The target is an LpdD-like chaperone-like domain-containing protein from Candidatus Scatomorpha. Its binding site consists mostly of beta strands, offering an exposed edge and a broad face with hydrophobic patches among charged residues.

Target sequence: MARVTLFRREVLGFPITAAVTRAGDDLLVQVAGGCREHIGSVSTARFENGELKIDSLLLPHHRDDVVGDKFAKALAERSRATVTVVCGIHFDSPGRDGIREIVECTDSLLEDILSSDVISDK

The starting design was a 67-residue minibinder, with a strand paired along that edge and two helices lying across the face.

Starting binder: NEVIEVEVDDEEFQRHLEKAREAQRSLAEIFGSLSREEKLEILRGIIEFARFVRGLVRREEERRRRQ

Predicted starting complex, target first:
């Protein structure tokens, strides 16, 4: 039996969703949204010898690694586990103000996850 | 802001999840020594899992709109 916990916010008329799944002690997270779905990056954060290490692979479209890395780092730091984030967020020509709103939305979404029961286990 | 928990006892979901777990462990062990092509092959399990989860999310959103 597995559980997927869904977190959702809206920005610029479209949803952004984070789906969090526990993989044993570790986490698999998908952040997806905007007007078109794709996979833009995969980020993984883990502790090696007490230090948080992060690696990412950016697919050749967008800067999804900025959001993916942010989620992976924050969630691994809180959970002390390996966190892998698949990120794909796409908006057509959001402009400077639109980009700011998207970033604020993803920050709020991350805070929703960080404050939830899915992460609060030790 | 909306939080929904979806329990999944589908065998197909469990197979995808297990493959993603294996990919995650392998990636963490050897990431720095791999070429881009090798990274993509290991990540295939994680990417496929992500697509499967996206299907679940879309079905859950449709179900909620009907209520």
């Amino acid at each position: 039996m597995a559980r997927v916990t869904l977190f959702r916010r809206e920005v610029l008329g479209f949803p952004i969703t984070a789906a969090v799944t526990r993989a044993g002690d570790d986490l698999l997270v998908q952040v997806a949204g905007g007007c078109r779905e794709h996979i833009g990056s995969v980020s993984t954060a883990r502790f090696e010898n007490g230090e948080l290490k992060i690696d990412s692979l950016l697919l050749p479209h967008h800067r999804d690694d900025v959001v993916g890395d942010k989620f992976a780092k924050a969630l691994a730091e809180r959970s002390r586990a390996t966190v892998t984030v698949v990120c794909g967020i796409h908006f057509d020509s959001p402009g400077r103000d639109g980009i700011r709103e998207i970033v604020e939305c993803t920050d709020s979404l991350l805070e929703d996850i960080l404050s939830s029961d899915v992460i609060s286990d030790k | 802001n909306e939080v929904i928990e979806v329990e999944v006892d589908d065998e197909e979901f469990q197979r995808h999840l297990e493959k993603a777990r294996e990919a995650q462990r392998s990636l963490a062990e050897i990431f720095g020594s791999l070429s881009r092509e090798e990274k993509l092959e290991i990540l295939r399990g994680i990417i496929e899992f992500a697509r499967f989860v996206r299907g679940l999310v879309r079905r859950e959103e449709e179900r909620r709109r009907r209520q």

All structures and binding effects described here were computed, not measured. Each step made several replacements in the template, the best design up to that point.

The first step made Q24L, E29S, F31P and I47A. Q24 had hydrogen-bonded to target T84 and the L27 backbone, F31 had rested on target D55 and S56, I47 had met target I39, and E29 had no steady partner. The binder bearing these replacements underperformed the template in the prediction. No reliable complex emerged, perhaps because hydrogen bonds were removed and proline disturbed the first helix.

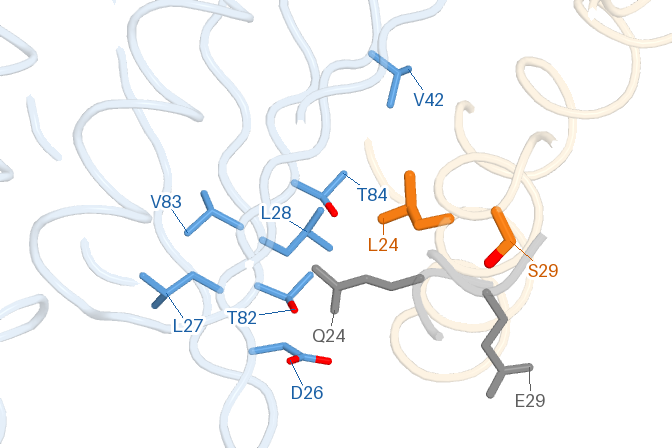
Q24L and E29S near target L27, T82 and T84, with old side chains gray, new ones orange and target residues blue. Dashes in these pictures mark polar contacts in a single prediction; some don't hold up in repeat predictions, and the text doesn't count them.

Next came R21H, L27F, R36Y and K39R. R21 had touched target A23, L27 had grazed target T44, and R36 and K39 had flanked target L57, with R36 also bonding to the L58 backbone. The set made a better predicted binder and became the template. H21 hydrogen-bonded to target D26 and the A23 backbone, F27 settled against target T44, and Y36 and R39 stayed on target L57. The added bonds and fuller packing may both have helped.

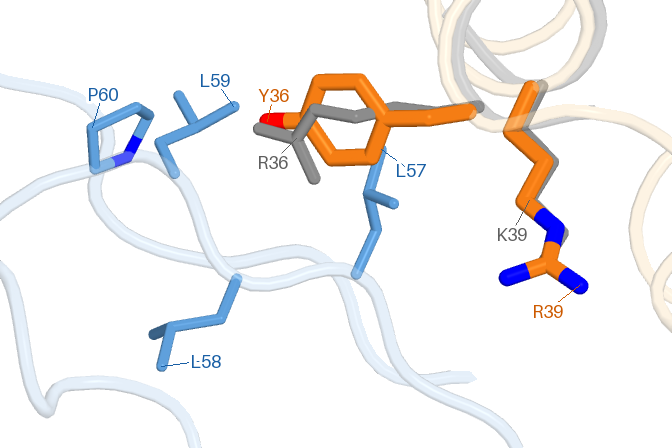
R36Y and K39R beside target L57, L58 and P60.

Step three tried L17Y, L43V, I47T and L56N, at positions touching target T21, V42 and L57, I39, and V4, respectively. The combination seemed to disfavor the modelled complex and was dropped. Y17 shifted to target A23, while N56 and binder F13 lost target V4, suggesting poorer coverage of that hydrophobic spot.

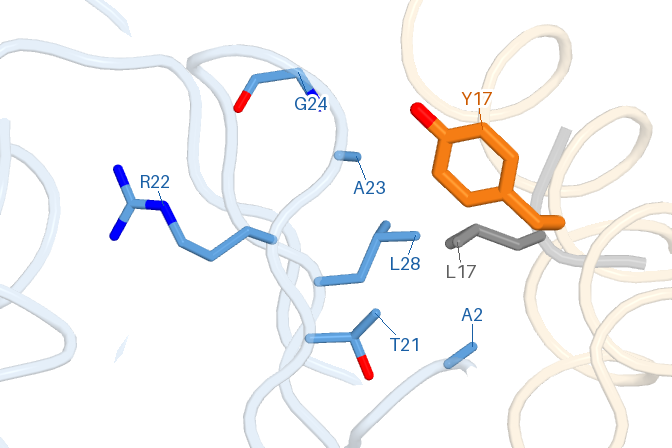
L17Y near target T21 and A23.

V3I, V6I and L17K followed. V3 had leaned on target F7, V6 had paired with target V4 and touched L6, and L17 had met target T21. According to the model, they likely had no effect on binding, so the template stayed. The isoleucines preserved the strand's register, and K17 bonded to the target's R22 backbone, possibly offsetting packing lost elsewhere.

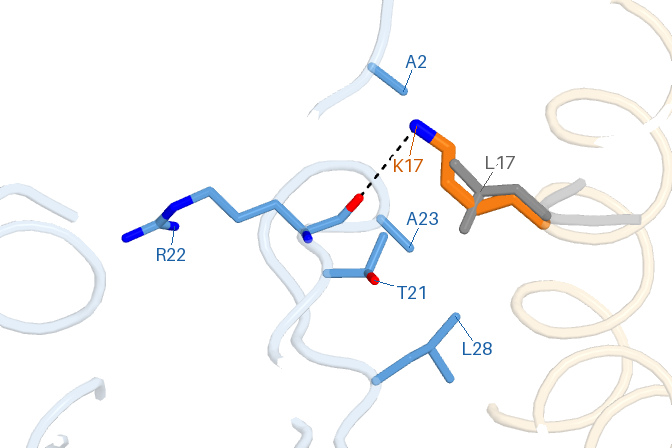
L17K near target T21 and R22.

Step five combined N1W, L17Y and E60W. N1 had touched target R9 and hydrogen-bonded to D112, while L17 and E60 had met target T21 and L6. Predicted engagement was severely impaired, and the set was discarded. W1 only brushed target D112, W60 stayed on L6, and Y17 moved to A23 and L28. Binder H21 lost its bond to target A23, possibly through crowding by the tyrosine.

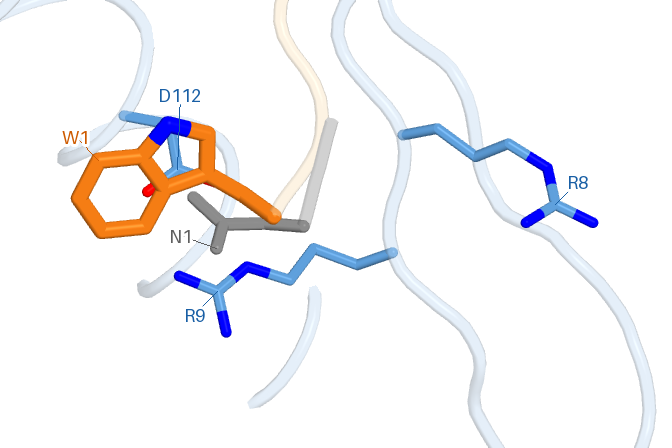
N1W near target R9 and D112.

Then came V6I, Q14E, R54W and E61L. V6 had lain along target V4 and L6, Q14 had touched target M1, and R54 and E61 had formed salt bridges with target E37 and R8. Introducing them left predicted affinity about unchanged, and the template stood. Both bridges vanished, but W54 covered target T17, Q30 and A32, and E14 bonded to the target's M1 backbone, which may have compensated.

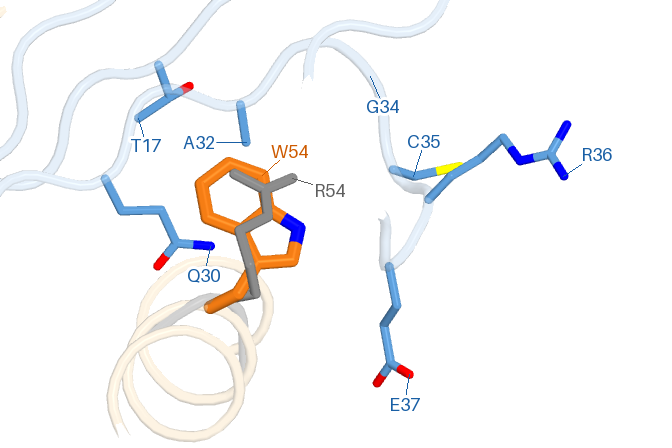
R54W near target T17, Q30, A32 and E37.

Step seven made V3I, H21R, F27W and A50S. V3 had touched target F7, H21 had bonded to target A23 and D26, F27 had met target T44, and A50 had sat against target Q30 and V86. This binder fell behind the template in the prediction and was set aside. I3 and S50 kept their partners and W27 gained a bond to target D55, but R21 lacked the histidine's hydrogen bonds, a plausible cost.

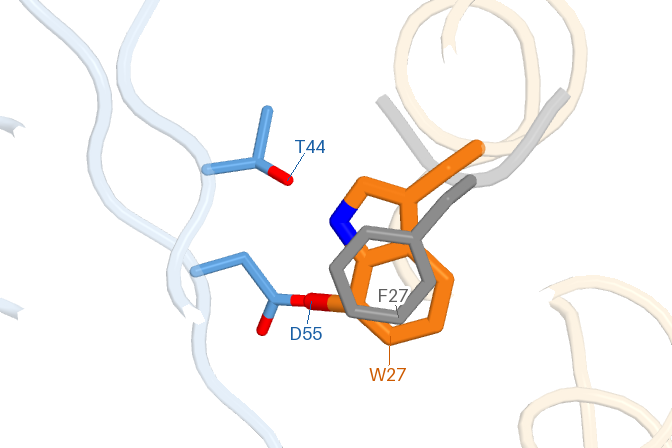
F27W beside target T44 and D55.

F31V, I46H and R58K altered residues that had met target D55 and S56, T84, and E37, respectively. They made a poorer predicted binder and were not kept. K58 preserved the salt bridge, but V31 lost target S56 and H46 brought a polar ring against target T84. Either may have loosened the fit.

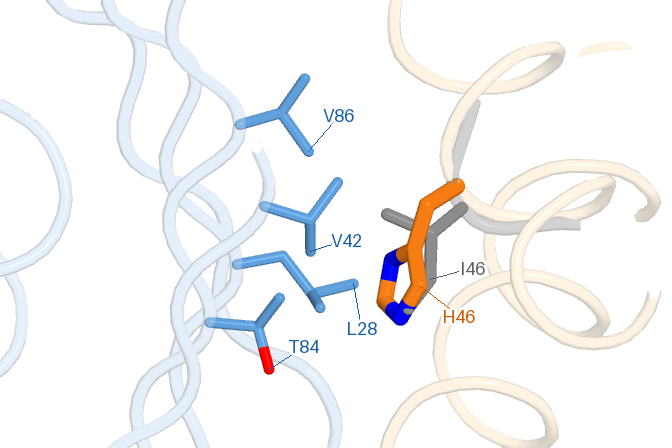
I46H near target T84 and V86.

Step nine introduced A28R, I46V, F49R and L56M. A28 had touched target R46 and bonded to it through its own backbone, while the others had covered target T84, T21 and L28, and V4, respectively. The set seemed to disfavor complex formation strongly and was rejected. The model could not place the binder with confidence. R28 may have repelled target R46, and R49 put charge where a hydrophobic ring had been.

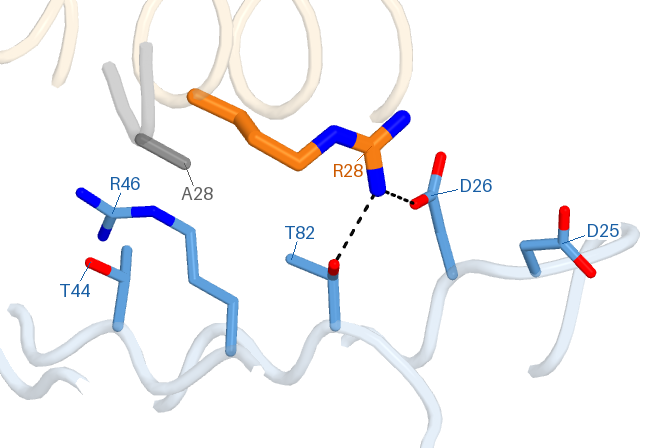
A28R near target T44 and R46.

The next set was V8I, L17I, A28Q and Y36A. V8 had paired with target A2, and the others had touched target T21, R46 and L57, respectively. By the model's account, these likely diminished binding greatly, so the template remained. No dependable arrangement was found. Removing the tyrosine from target L57 is one possible cause among several.

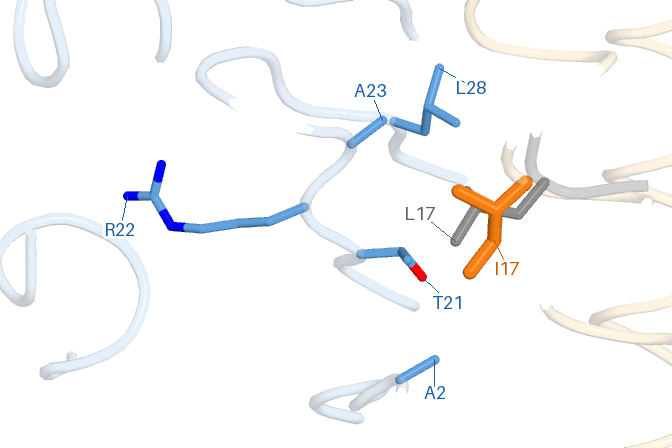
L17I near target T21 and A23.

Step eleven tried V3I, A28V and I42T. V3 had rested on target F7, A28 had contacted target R46, and I42 had no steady partner. Engagement was predicted to be enhanced, and this became the template. I3 stayed on target F7 and T42 made no lasting contact, while V28 lost the backbone bond but touched both target T44 and R46. A compact hydrophobic side chain may suit that space better than the longer, polar arginine or glutamine.

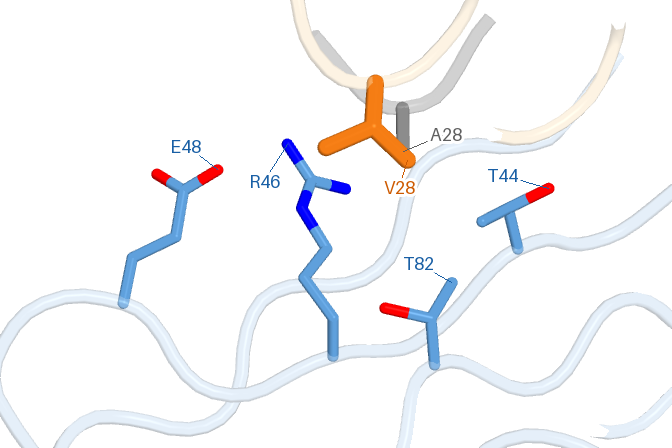
A28V beside target T44 and R46.

F31Y, Y36W and F49L came next. F31 had touched target D55, Y36 had met target L57 and bonded to the L58 backbone, and F49 had spanned target T21 and L28. They sharply decreased predicted affinity and were dropped. Y31 gained a bond to the target's S56 backbone, but W36 lost the one to L58, and L49 no longer reached T21. Those losses probably outweighed the gain.

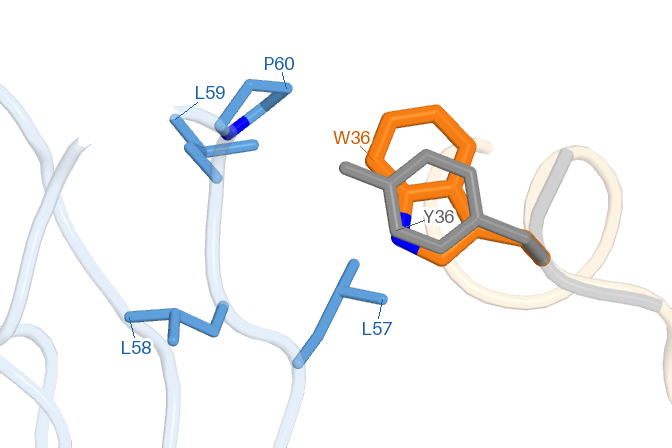
Y36W beside target L57, L58 and L59.

Step thirteen made F31I, L43F and E61K. F31 had rested on target D55, L43 on target V42 and L57, and E61 had bridged to target R8. The resulting binder trailed the template in the model and was not kept. F43 retained its partners, but I31 made only glancing contact, and K61 lost target R8, as might be expected of like charges.

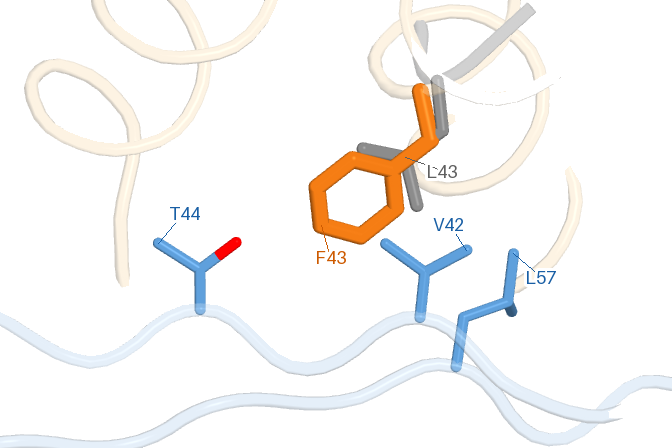
L43F beside target V42 and L57.

Then came E5D, V6A, Y36T and L43F. E5 had bridged to target R3 and touched T5, V6 had paired with target V4, and Y36 and L43 had shared target L57. These made a much poorer predicted binder and were discarded. D5 kept the bridge and F43 its partners, but T36 lost contact, and binder positions 2, 4 and 6 lost their backbone pairing. Alanine, a weak strand former, may have helped unzip the edge.

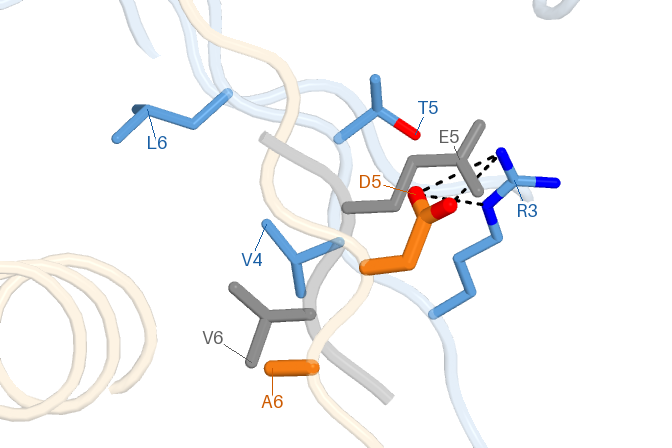
E5D and V6A along target R3 to L6.

Step fifteen combined E5T, Q24Y and F49T. E5 had bridged to target R3, Q24 had bonded to target L27 and T84, and F49 had covered target T21 and L28. The set seemed strongly unfavorable to the modelled complex, and the template held. The binder's position was left uncertain, plausibly because tyrosine could not reproduce glutamine's bonds and threonine could not fill the ring's space.

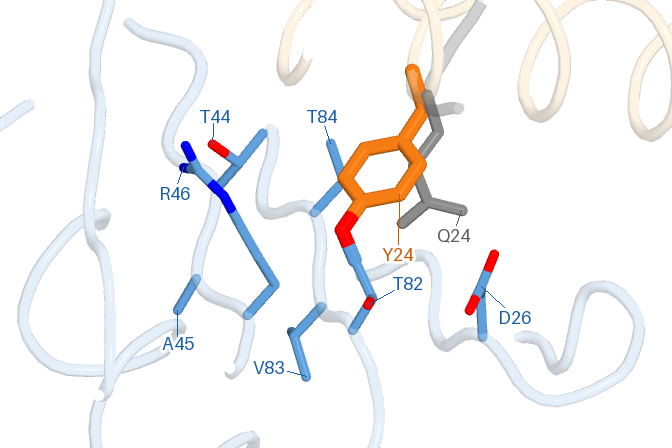
Q24Y near target T82 and T84.

F13I, L56Y, E61A and R64Y followed. F13 had covered target A2 and V4, L56 had met target V4, E61 had bridged to target R8, and R64 had sat near that same positive charge. The model indicated greatly diminished binding, so none was kept. I13 only skimmed its partners and the others had no steady contact. Uncovering target V4 and losing the bridge probably outweighed any relief from repulsion.

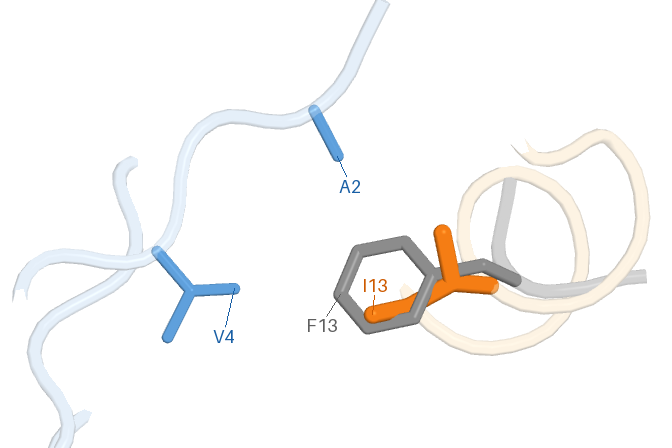
F13I beside target A2 and V4.

Step seventeen tried E2N, L17F and R51L. E2 had paired with the target's R8 backbone, L17 had touched target T21, and R51 target I39. Predicted engagement was impaired, and the template stayed. N2 and L51 kept their partners, and F17 added target A23 and L28. However, binder F13 lost target V4, and the salt bridges to target R3 broke, hinting that the ring displaced its neighbors.

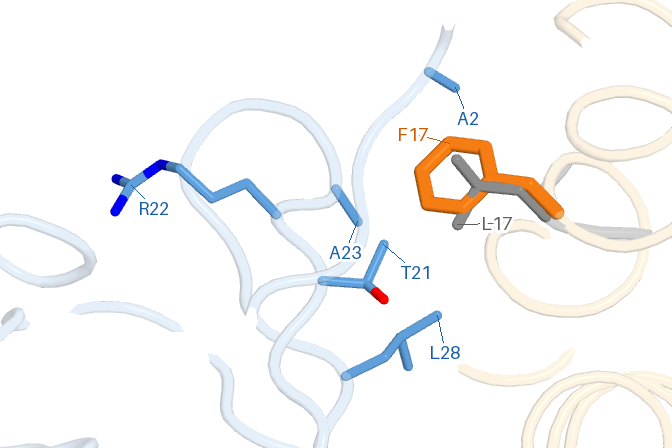
L17F near target T21, A23 and L28.

Step eighteen made E2M, E5P, V6I and E7D. E2 and V6 had paired with target R8 and V4, while E5 and E7 had both bridged to target R3. Introducing them increased predicted affinity, giving a new template. Backbone pairing held, P5 rested against target R3, D7 kept its bridge, and I6 touched both target V4 and L6. Proline may have stiffened the strand, though its contribution was not isolated, and V6I had also appeared in two neutral sets.

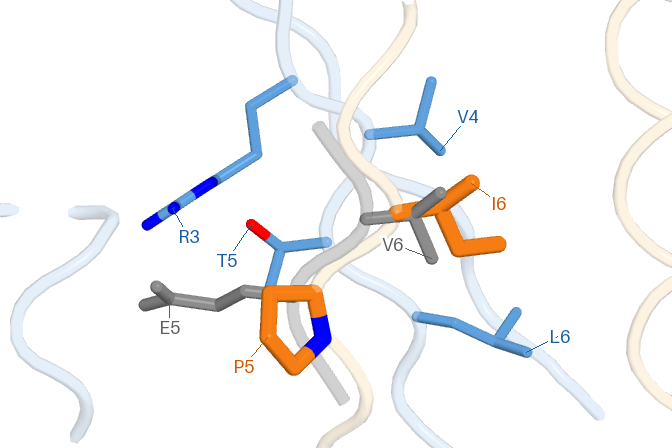
V6I and E5P along target R3 to L6.

That design was the overall best, with a confidently modelled interface and far better predicted binding than the start.

Final binder: NMIIPIDVDDEEFQRHLEKAHEAQRSFVEIFGSLSYEERLETLRGIIEFARFVRGLVRREEERRRRQ

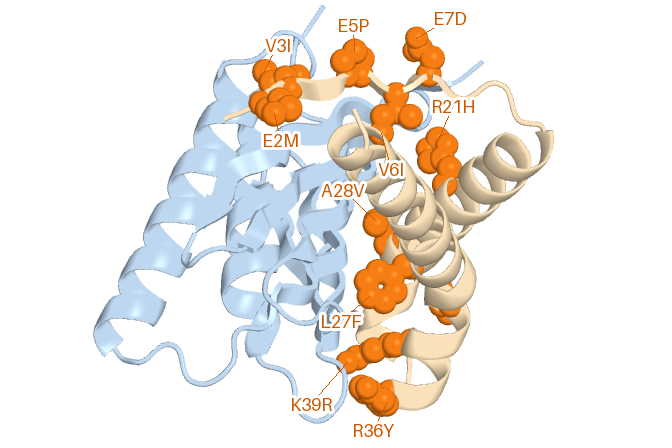
The final complex, with the target pale blue, the binder pale orange and side chains that differ from the start as orange spheres.

Because replacements always came in groups, preferences at single positions remain inferences. The predictions favor a binder strand whose positions 2, 4, 6 and 8 pair with the target's edge, with a branched hydrophobic residue at 6 and an acidic one facing target R3.

Across the sheet, they favor hydrophobic cover from binder F13 over target A2 and V4, F49 over target T21 and L28, and L43 and Y36 around target L57. The best design also had phenylalanines at 27 and 31, a compact valine at 28, and hydrogen bonds from H21 to target A23 and D26 and from Q24 to target L27 and T84. Salt bridges from binder R54 and E61 appeared more negotiable.

The predictions argue against rings at binder position 17, long polar side chains at 28, alanine at 6 and small residues at 36. Every set that replaced Q24, F31, L43, F49 or L56 also fared worse.